Biochemist: Which surface of the target does this nanobody cover?

Structural biologist: A helix and the neighboring strand edge of a nucleotidyltransferase domain-containing protein from a Thermoproteota archaeon. All structures and binding outcomes here are computed estimates, not measurements.

Biochemist: The target sequence is: MEDIIKPLSSRKEVLFAFLFGSAARGEASSLSDVDIGVFLDPSLSEEDMLEVLMEIASQLKVGIKGDLVLLNKASPSLAFEVIRGRALVVRDERALKEFVHRTLKIYHDRRHYDLRWARRILSR

The starting nanobody is: DVQLVESGGGLVNPGGSLRLSCAASGRTFSDYYMGWFRQAPGKEREFVVAIFGSTPRPDAVSLEGRFTISRDNAKNTVYLQINSLRPEDTAVYYCASTPPGVVPLDPGAERYDYWGQGTLVTVSS

The two are predicted to dock like this:
């Protein structure tokens, strides 16, 4: 995990990042997909955000299966899946709280969901 | 949602060149991860090359220097230039895309949500 966290934590543009999907649910497989959501500094231009995202992808270990997702542009349903995952980097807690609040306000389908993780983040 | 339409395929002699086009419907094109795949008769679909923003992501096939990807955001179009064509390049070529802001960490076709119908390239033997 250090080979994933280090490229994220070393960049000041990364305000927070999550591991989500099967790897975040604790599925016991060394071949599990590694799905990573990153939220970048919103003052960056769109072009700069895309460039930073590709630089992060290039710094990740070759042969990793999964997706790197720019949370700044994620759909509400994807954003909801991501915040249910595990935080890897939190540089800006206010940005994280605002993102979680916005995501929950938009996402209405709550069949069988447990929102304890979101409430814990928002209460911090 | 984006719709993708490939064009530019055809019959060419060995050693020739083709430029394939992939036209995308949509307002914002620059933040889509766009890839080219190909499928030869009786074979599995194979990743060729992709581009995100202005940055290409080559694979072993494209590393021979025969395949070049580019994009024109004003026309919402991605291009695949294929040079020094060989009979083994005969295939249906597909344009594919992930959702906006999603970068695949592996070249698998399953990472792509949107696909064109394909354009046939035939290299005579």
């Amino acid at each position: 995990m250090e080979d994933i966290i280090k490229p994220l934590s070393s960049r000041k543009e990364v305000l927070f990042a999550f591991l989500f999907g099967s790897a975040a649910r604790g599925e016991a497989s060394s071949l599990s997909d590694v799905d990573i959501g990153v939220f970048l500094d919103p003052s960056l231009s769109e072009e700069d955000m895309l460039e930073v995202l590709m630089e992060i992808a290039s710094q990740l270990k070759v042969g990793i299966k999964g997706d790197l997702v720019l949370l700044n542009k994620a759909s509400p349903s994807l954003a909801f899946e991501v915040i249910r995952g595990r935080a890897l980097v939190v540089r800006d807690e206010r940005a994280l709280k605002e993102f979680v609040h916005r995501t929950l306000k938009i996402y209405h389908d709550r069949r069988h969901y447990d929102l304890r993780w979101a409430r814990r983040i928002l209460s911090r | 949602d984006v719709q993708l339409v490939e064009s530019g395929g055809g019959l060419v002699n060995p050693g020739g060149s083709l430029r394939l086009s992939c036209a995308a419907s949509g307002r914002t094109f620059s933040d889509y991860y766009m890839g080219w795949f190909r499928q030869a008769p009786g074979k599995e679909r194979e990743f060729v090359v992709a581009i995100f923003g202005s940055t290409p992501r080559p694979d072993a096939v494209s590393l021979e220097g025969r395949f070049t990807i580019s994009r024109d955001n004003a026309k919402n179009t991605v291009y695949l230039q294929i040079n020094s064509l060989r009979p083994e390049d005969t295939a249906v070529y597909y344009c594919a895309s992930t959702p906006p802001g999603v970068v695949p960490l592996d070249p698998g076709a399953e990472r792509y949500d949107y696909w064109g119908q394909g354009t046939l390239v035939t290299v005579s033997s």

Numbering each chain sequentially, without an antibody scheme, what touches what?

Structural biologist: The binder's CDR3 pairs backbone to backbone with target Gly66, Leu68 and Leu70. CDR1 and CDR2 meet the helix around target Leu50 and Met54.

Biochemist: The first candidate has the binder swaps T28Y and P104Q. Thr28 in CDR1 grazes target Glu46, and Pro104 in CDR3 grazes Gly66 and Asp67.

Structural biologist: Predicted binding is far weaker, with no reliable docking arrangement. Proline may brace the strand-pairing loop, but either swap could be responsible.

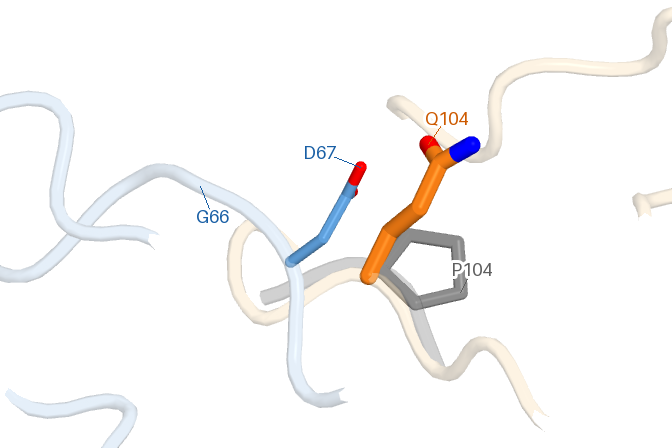
P104Q beside target Gly66 and Asp67, with the old side chain gray, the new one orange and target residues blue. The close-ups each come from a single predicted structure, whose polar contacts are dashed; a bond that most other predictions lack is treated as absent in the text.

Biochemist: What about T28N with L105Y? Besides Thr28's light touch on Glu46, CDR3's Leu105 rests against target Ala57, Leu60, Ile64, Gly66 and Asp67.

Structural biologist: It scores below the parent sequence. Asn28 finds no lasting partner, while Tyr105 keeps the backbone bond to Gly66 but trades Ala57 for Lys65. Tyrosine may suit this largely nonpolar hollow poorly, though its effect isn't isolated.

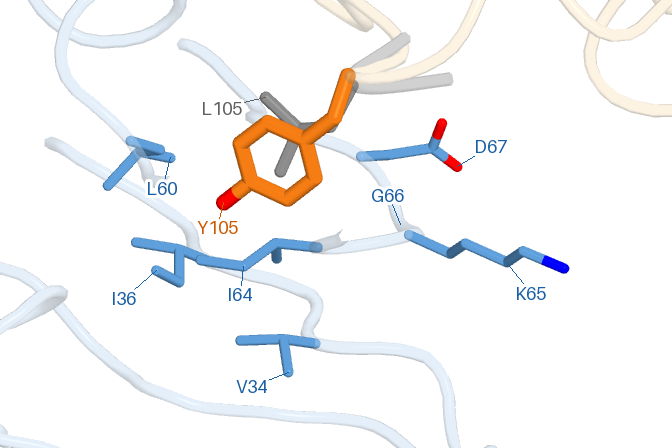
L105Y with target Leu60, Ile64, Lys65, Gly66 and Asp67.

Biochemist: And G53F with L105P? Gly53 in CDR2 brushes target Leu50, and Leu105 occupies that hollow.

Structural biologist: The pair ranks far lower in the prediction. The binder shifts, with Phe53 against target Glu46, Leu70 and Lys73, and Pro105 only skimming Gly66. Proline lacks the backbone NH used in strand pairing, a plausible contributor.

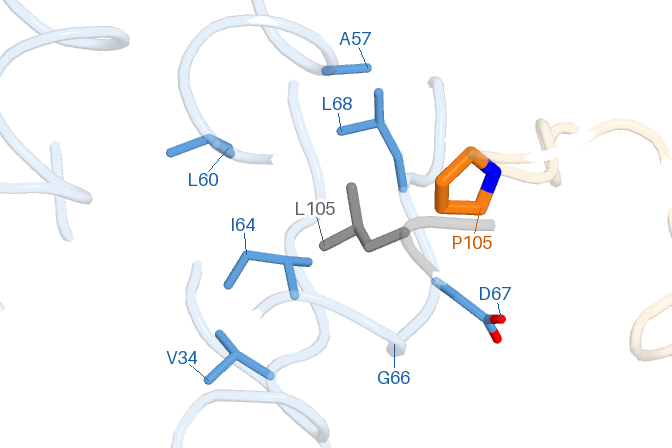
L105P with target Leu60, Ile64, Gly66 and Asp67.

Biochemist: Take Y33K with D106G. Tyr33 in CDR1 just reaches target Met54; Asp106 in CDR3 leans on Lys65 and hydrogen-bonds to Gly66's backbone.

Structural biologist: This comes out far behind in the prediction, with no dependable placement. Charge beside methionine or a floppier CDR3 could each be costly.

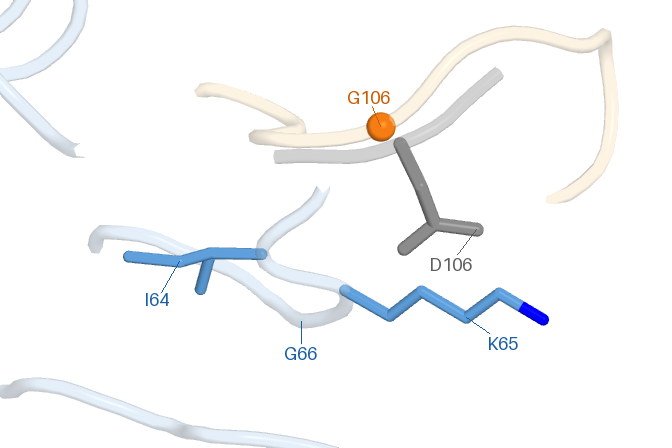
D106G with target Ile64, Lys65 and Gly66.

Biochemist: How does F52A fare? Phe52 in CDR2 lies on target Leu50, Leu53 and Met54.

Structural biologist: It is predicted to bind more tightly and becomes the parent sequence. Ala52 still touches Leu50 and Met54, and binder Ser54 and Thr55 now engage target Glu51. Removing the ring probably lets CDR2 settle against the helix.

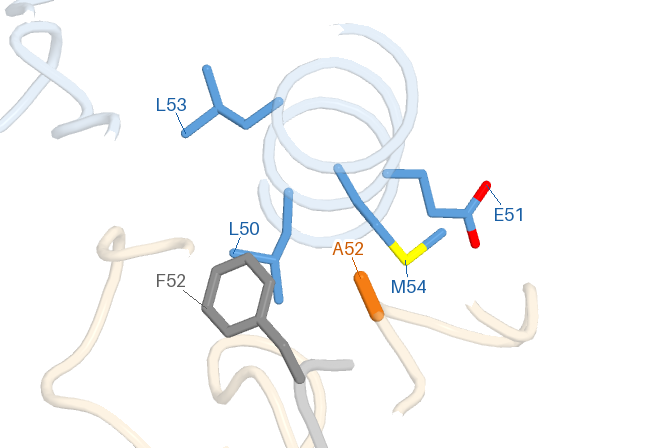
F52A with target Leu50, Glu51, Leu53 and Met54.

Biochemist: Then G53N? Here Gly53 lightly touches target Glu47, Leu50 and Glu51.

Structural biologist: Predicted binding is about unchanged, so glycine stays. Asn53 contacts both glutamates and makes a backbone hydrogen bond with Glu51, but binder Thr55 loses packing, perhaps cancelling any gain.

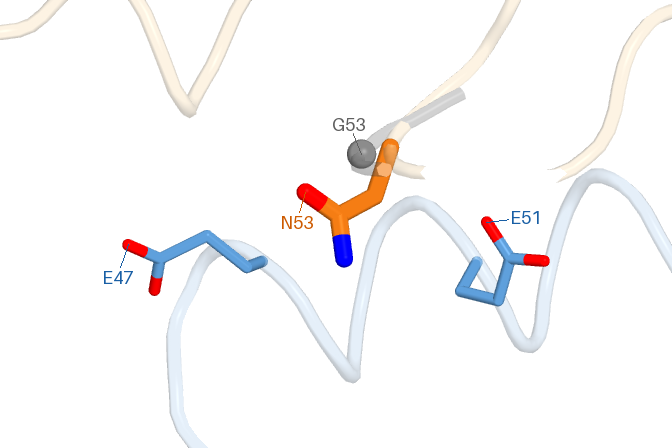
G53N with target Glu47 and Glu51.

Biochemist: What of V103W? Val103 in CDR3 sits against target Leu50, Leu53 and Met54, its backbone paired with Leu68.

Structural biologist: It is predicted to bind much more weakly. Trp103 keeps the pairing but gives up Leu50, while binder Tyr33 loses target Met54 and binder Ser54 loses Glu51. The large ring likely props the other loops off the helix.

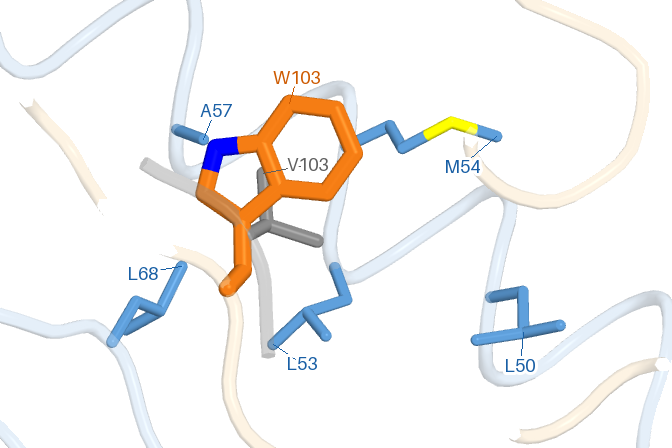
V103W with target Leu50, Leu53, Met54 and Leu68.

Biochemist: And S30P, where CDR1's Ser30 skims target Glu47 and Leu50?

Structural biologist: It ties with the parent sequence in the prediction and isn't kept. Pro30 only brushes those residues and Glu46, so this position probably contributes little.

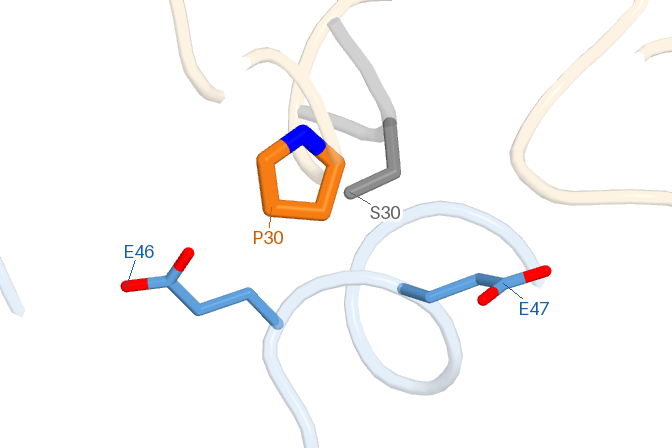
S30P with target Glu46 and Glu47.

Biochemist: Consider T55R with L105I. Thr55 in CDR2 hydrogen-bonds to target Glu51 and touches Met54; Leu105 now contacts Val34, Leu60, Ile64 and Gly66 through Leu68.

Structural biologist: Predicted binding is stronger, and both swaps enter the parent sequence. Arg55 forms salt bridges with target Glu51 and Glu55, and Ile105 keeps leucine's contacts except Val34. Binder Ser54 gains a hydrogen bond to Glu51, and binder Glu110 pairs with target Lys65. Positive charge should suit that acidic helix, but neither swap can be credited alone.

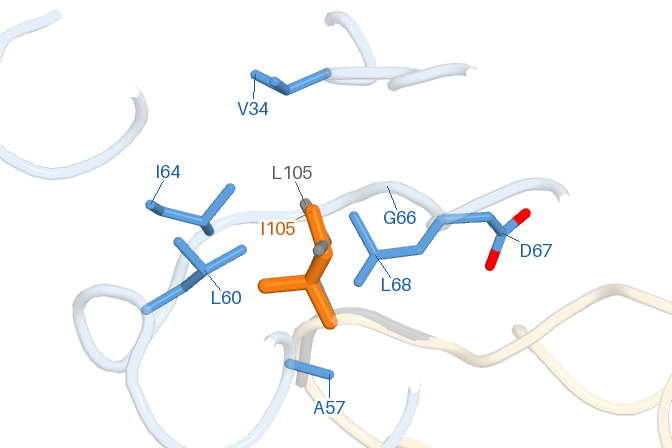
L105I with target Val34, Leu60, Ile64, Gly66, Asp67 and Leu68.

Biochemist: What about S54G with G101Y? Ser54 in CDR2 makes two hydrogen bonds with target Glu51, and Gly101 in CDR3 pairs with Leu70's backbone.

Structural biologist: The prediction stays roughly level, and neither is kept. Gly54 retains only the backbone bond, while Tyr101 adds packing on target Leu70 and Lys73. Both changes may be minor, or they may offset.

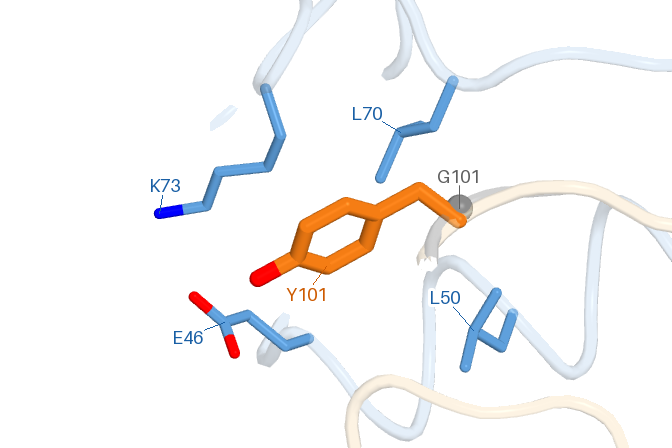
G101Y with target Glu46, Leu50, Leu70 and Lys73.

Biochemist: And G101Y with V102T? Next to Gly101's bond with Leu70, Val102 touches target Asp67.

Structural biologist: Predicted binding again matches the parent sequence, which stands. Tyr101 also hydrogen-bonds to target Glu46, and Thr102 still touches Asp67, probably because threonine resembles valine in shape.

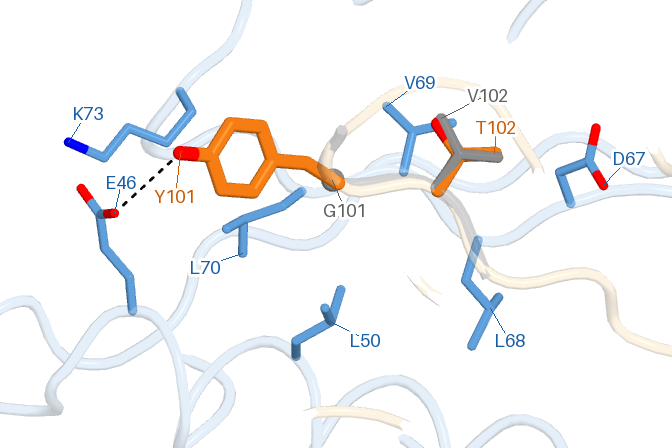
G101Y and V102T with target Glu46, Asp67, Leu70 and Lys73.

Biochemist: What does S54G do alone, given serine's two bonds to Glu51?

Structural biologist: It makes little predicted difference and isn't adopted. The backbone bond survives, suggesting the hydroxyl is dispensable.

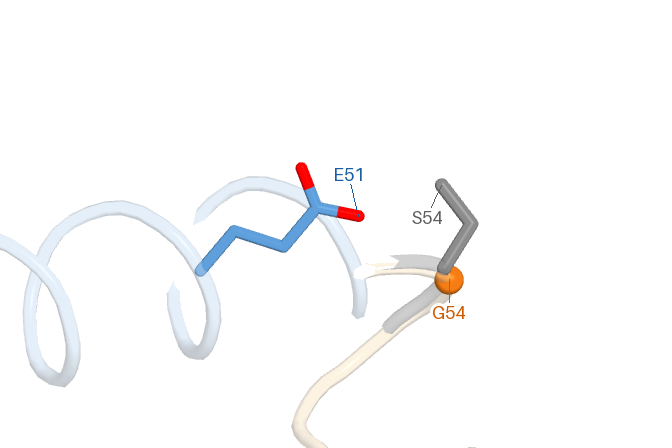
S54G with target Glu51.

Biochemist: Suppose Y33M joins S54G. Tyr33 now rests on target Met54, with Ser54 at Glu51.

Structural biologist: That candidate ranks lower in the prediction. Met33 still touches Met54, but binder Asp59 loses target Ser58, and binder Asp106 loses its backbone bond to target Ile64. Since S54G alone is neutral, Y33M is the likely cause; the rigid ring may support the surrounding loops.

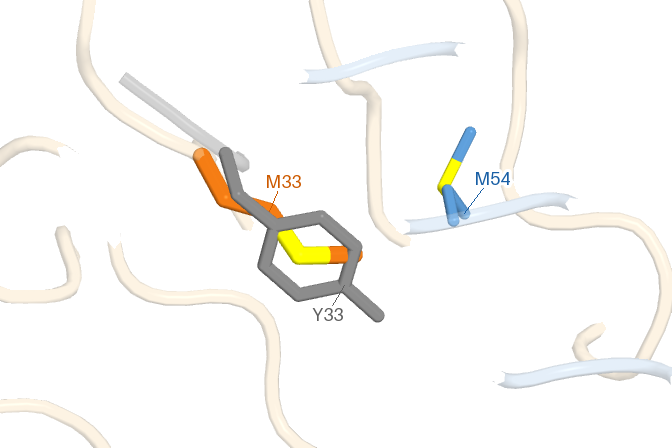
Y33M with target Met54.

Biochemist: And G101Y alone, replacing the glycine paired with target Leu70?

Structural biologist: It scores about even in the prediction, so glycine remains. Tyr101 keeps the pairing and reaches Glu46 and Lys73, while binder Glu110 loses target Lys65. Extra contacts here apparently bring no net benefit.

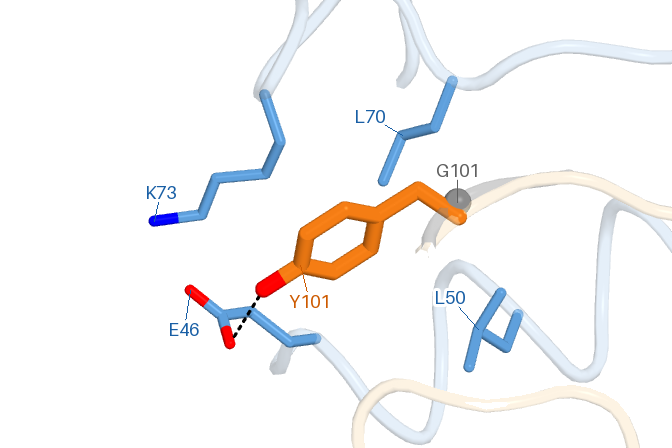
G101Y with target Glu46, Leu50, Leu70 and Lys73.

Biochemist: How about A52L with D106M? Ala52 touches target Leu50 and Met54, and Asp106 pairs with Ile64's backbone.

Structural biologist: Predicted binding is much weaker. Leu52 keeps alanine's partners, but binder Ser54 loses both bonds to Glu51. Met106 gives up the Ile64 pairing and lies on target Val62 and Gly63. Crowding at position 52 would fit the phenylalanine result, though either swap may contribute.

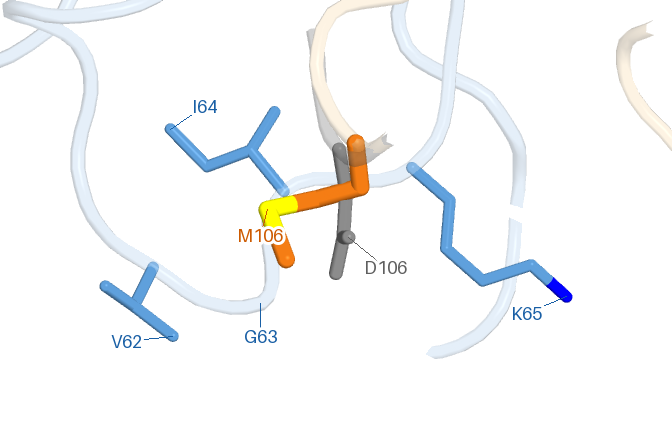
D106M with target Val62, Gly63, Ile64 and Lys65.

Biochemist: And Y32R with S54G? Tyr32 in CDR1 grazes target Leu50, and Ser54 holds Glu51.

Structural biologist: There is no clear predicted change, and neither is kept. Arg32 also just grazes Leu50, and Gly54 keeps its backbone bond. The arginine finds no acidic partner, which may be why it adds nothing.

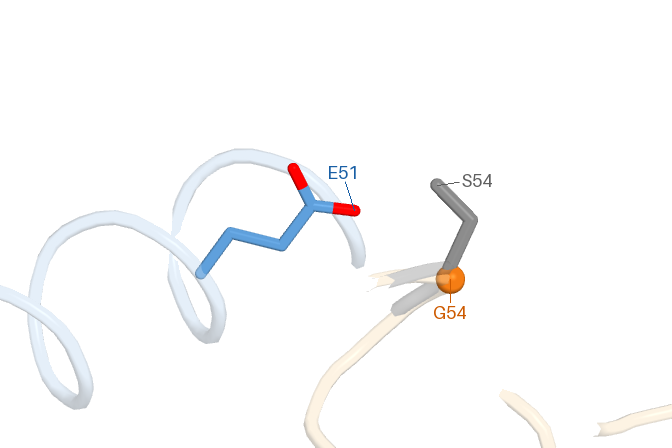
S54G with target Glu51.

Biochemist: Which design is best overall?

Structural biologist: The one carrying F52A, T55R and L105I. It comes out far ahead of the start in the prediction, with a confidently modelled interface.

Its sequence is: DVQLVESGGGLVNPGGSLRLSCAASGRTFSDYYMGWFRQAPGKEREFVVAIAGSRPRPDAVSLEGRFTISRDNAKNTVYLQINSLRPEDTAVYYCASTPPGVVPIDPGAERYDYWGQGTLVTVSS

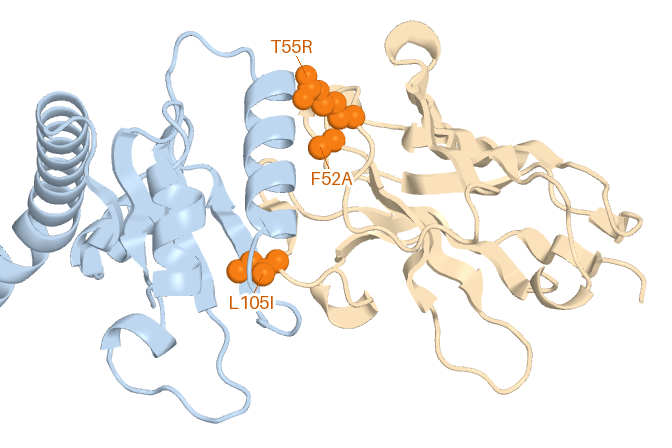
The final complex, with the target pale blue, the binder pale orange and side chains that differ from the start as orange spheres.

Biochemist: So what does this target want from a binder?

Structural biologist: The predictions favor a CDR3 whose positions 101, 103, 105 and 106 pair with the target's backbone at Leu70, Leu68, Gly66 and Ile64. They favor compact valine at 103, a branched aliphatic residue at 105, and Arg111 beside target Asp33 and Asp67. Along the helix, they favor small alanine at 52, tyrosine at 33 against Met54 and, less certainly, arginine at 55 facing Glu51 and Glu55.

Binder positions 30, 32, 54, 101 and 102 tolerate the swaps tried, as does 53 with asparagine. The predictions argue against bulk at 52 or 103. From paired swaps only, they also caution against proline or tyrosine at 105 and against replacing Pro104 or Asp106.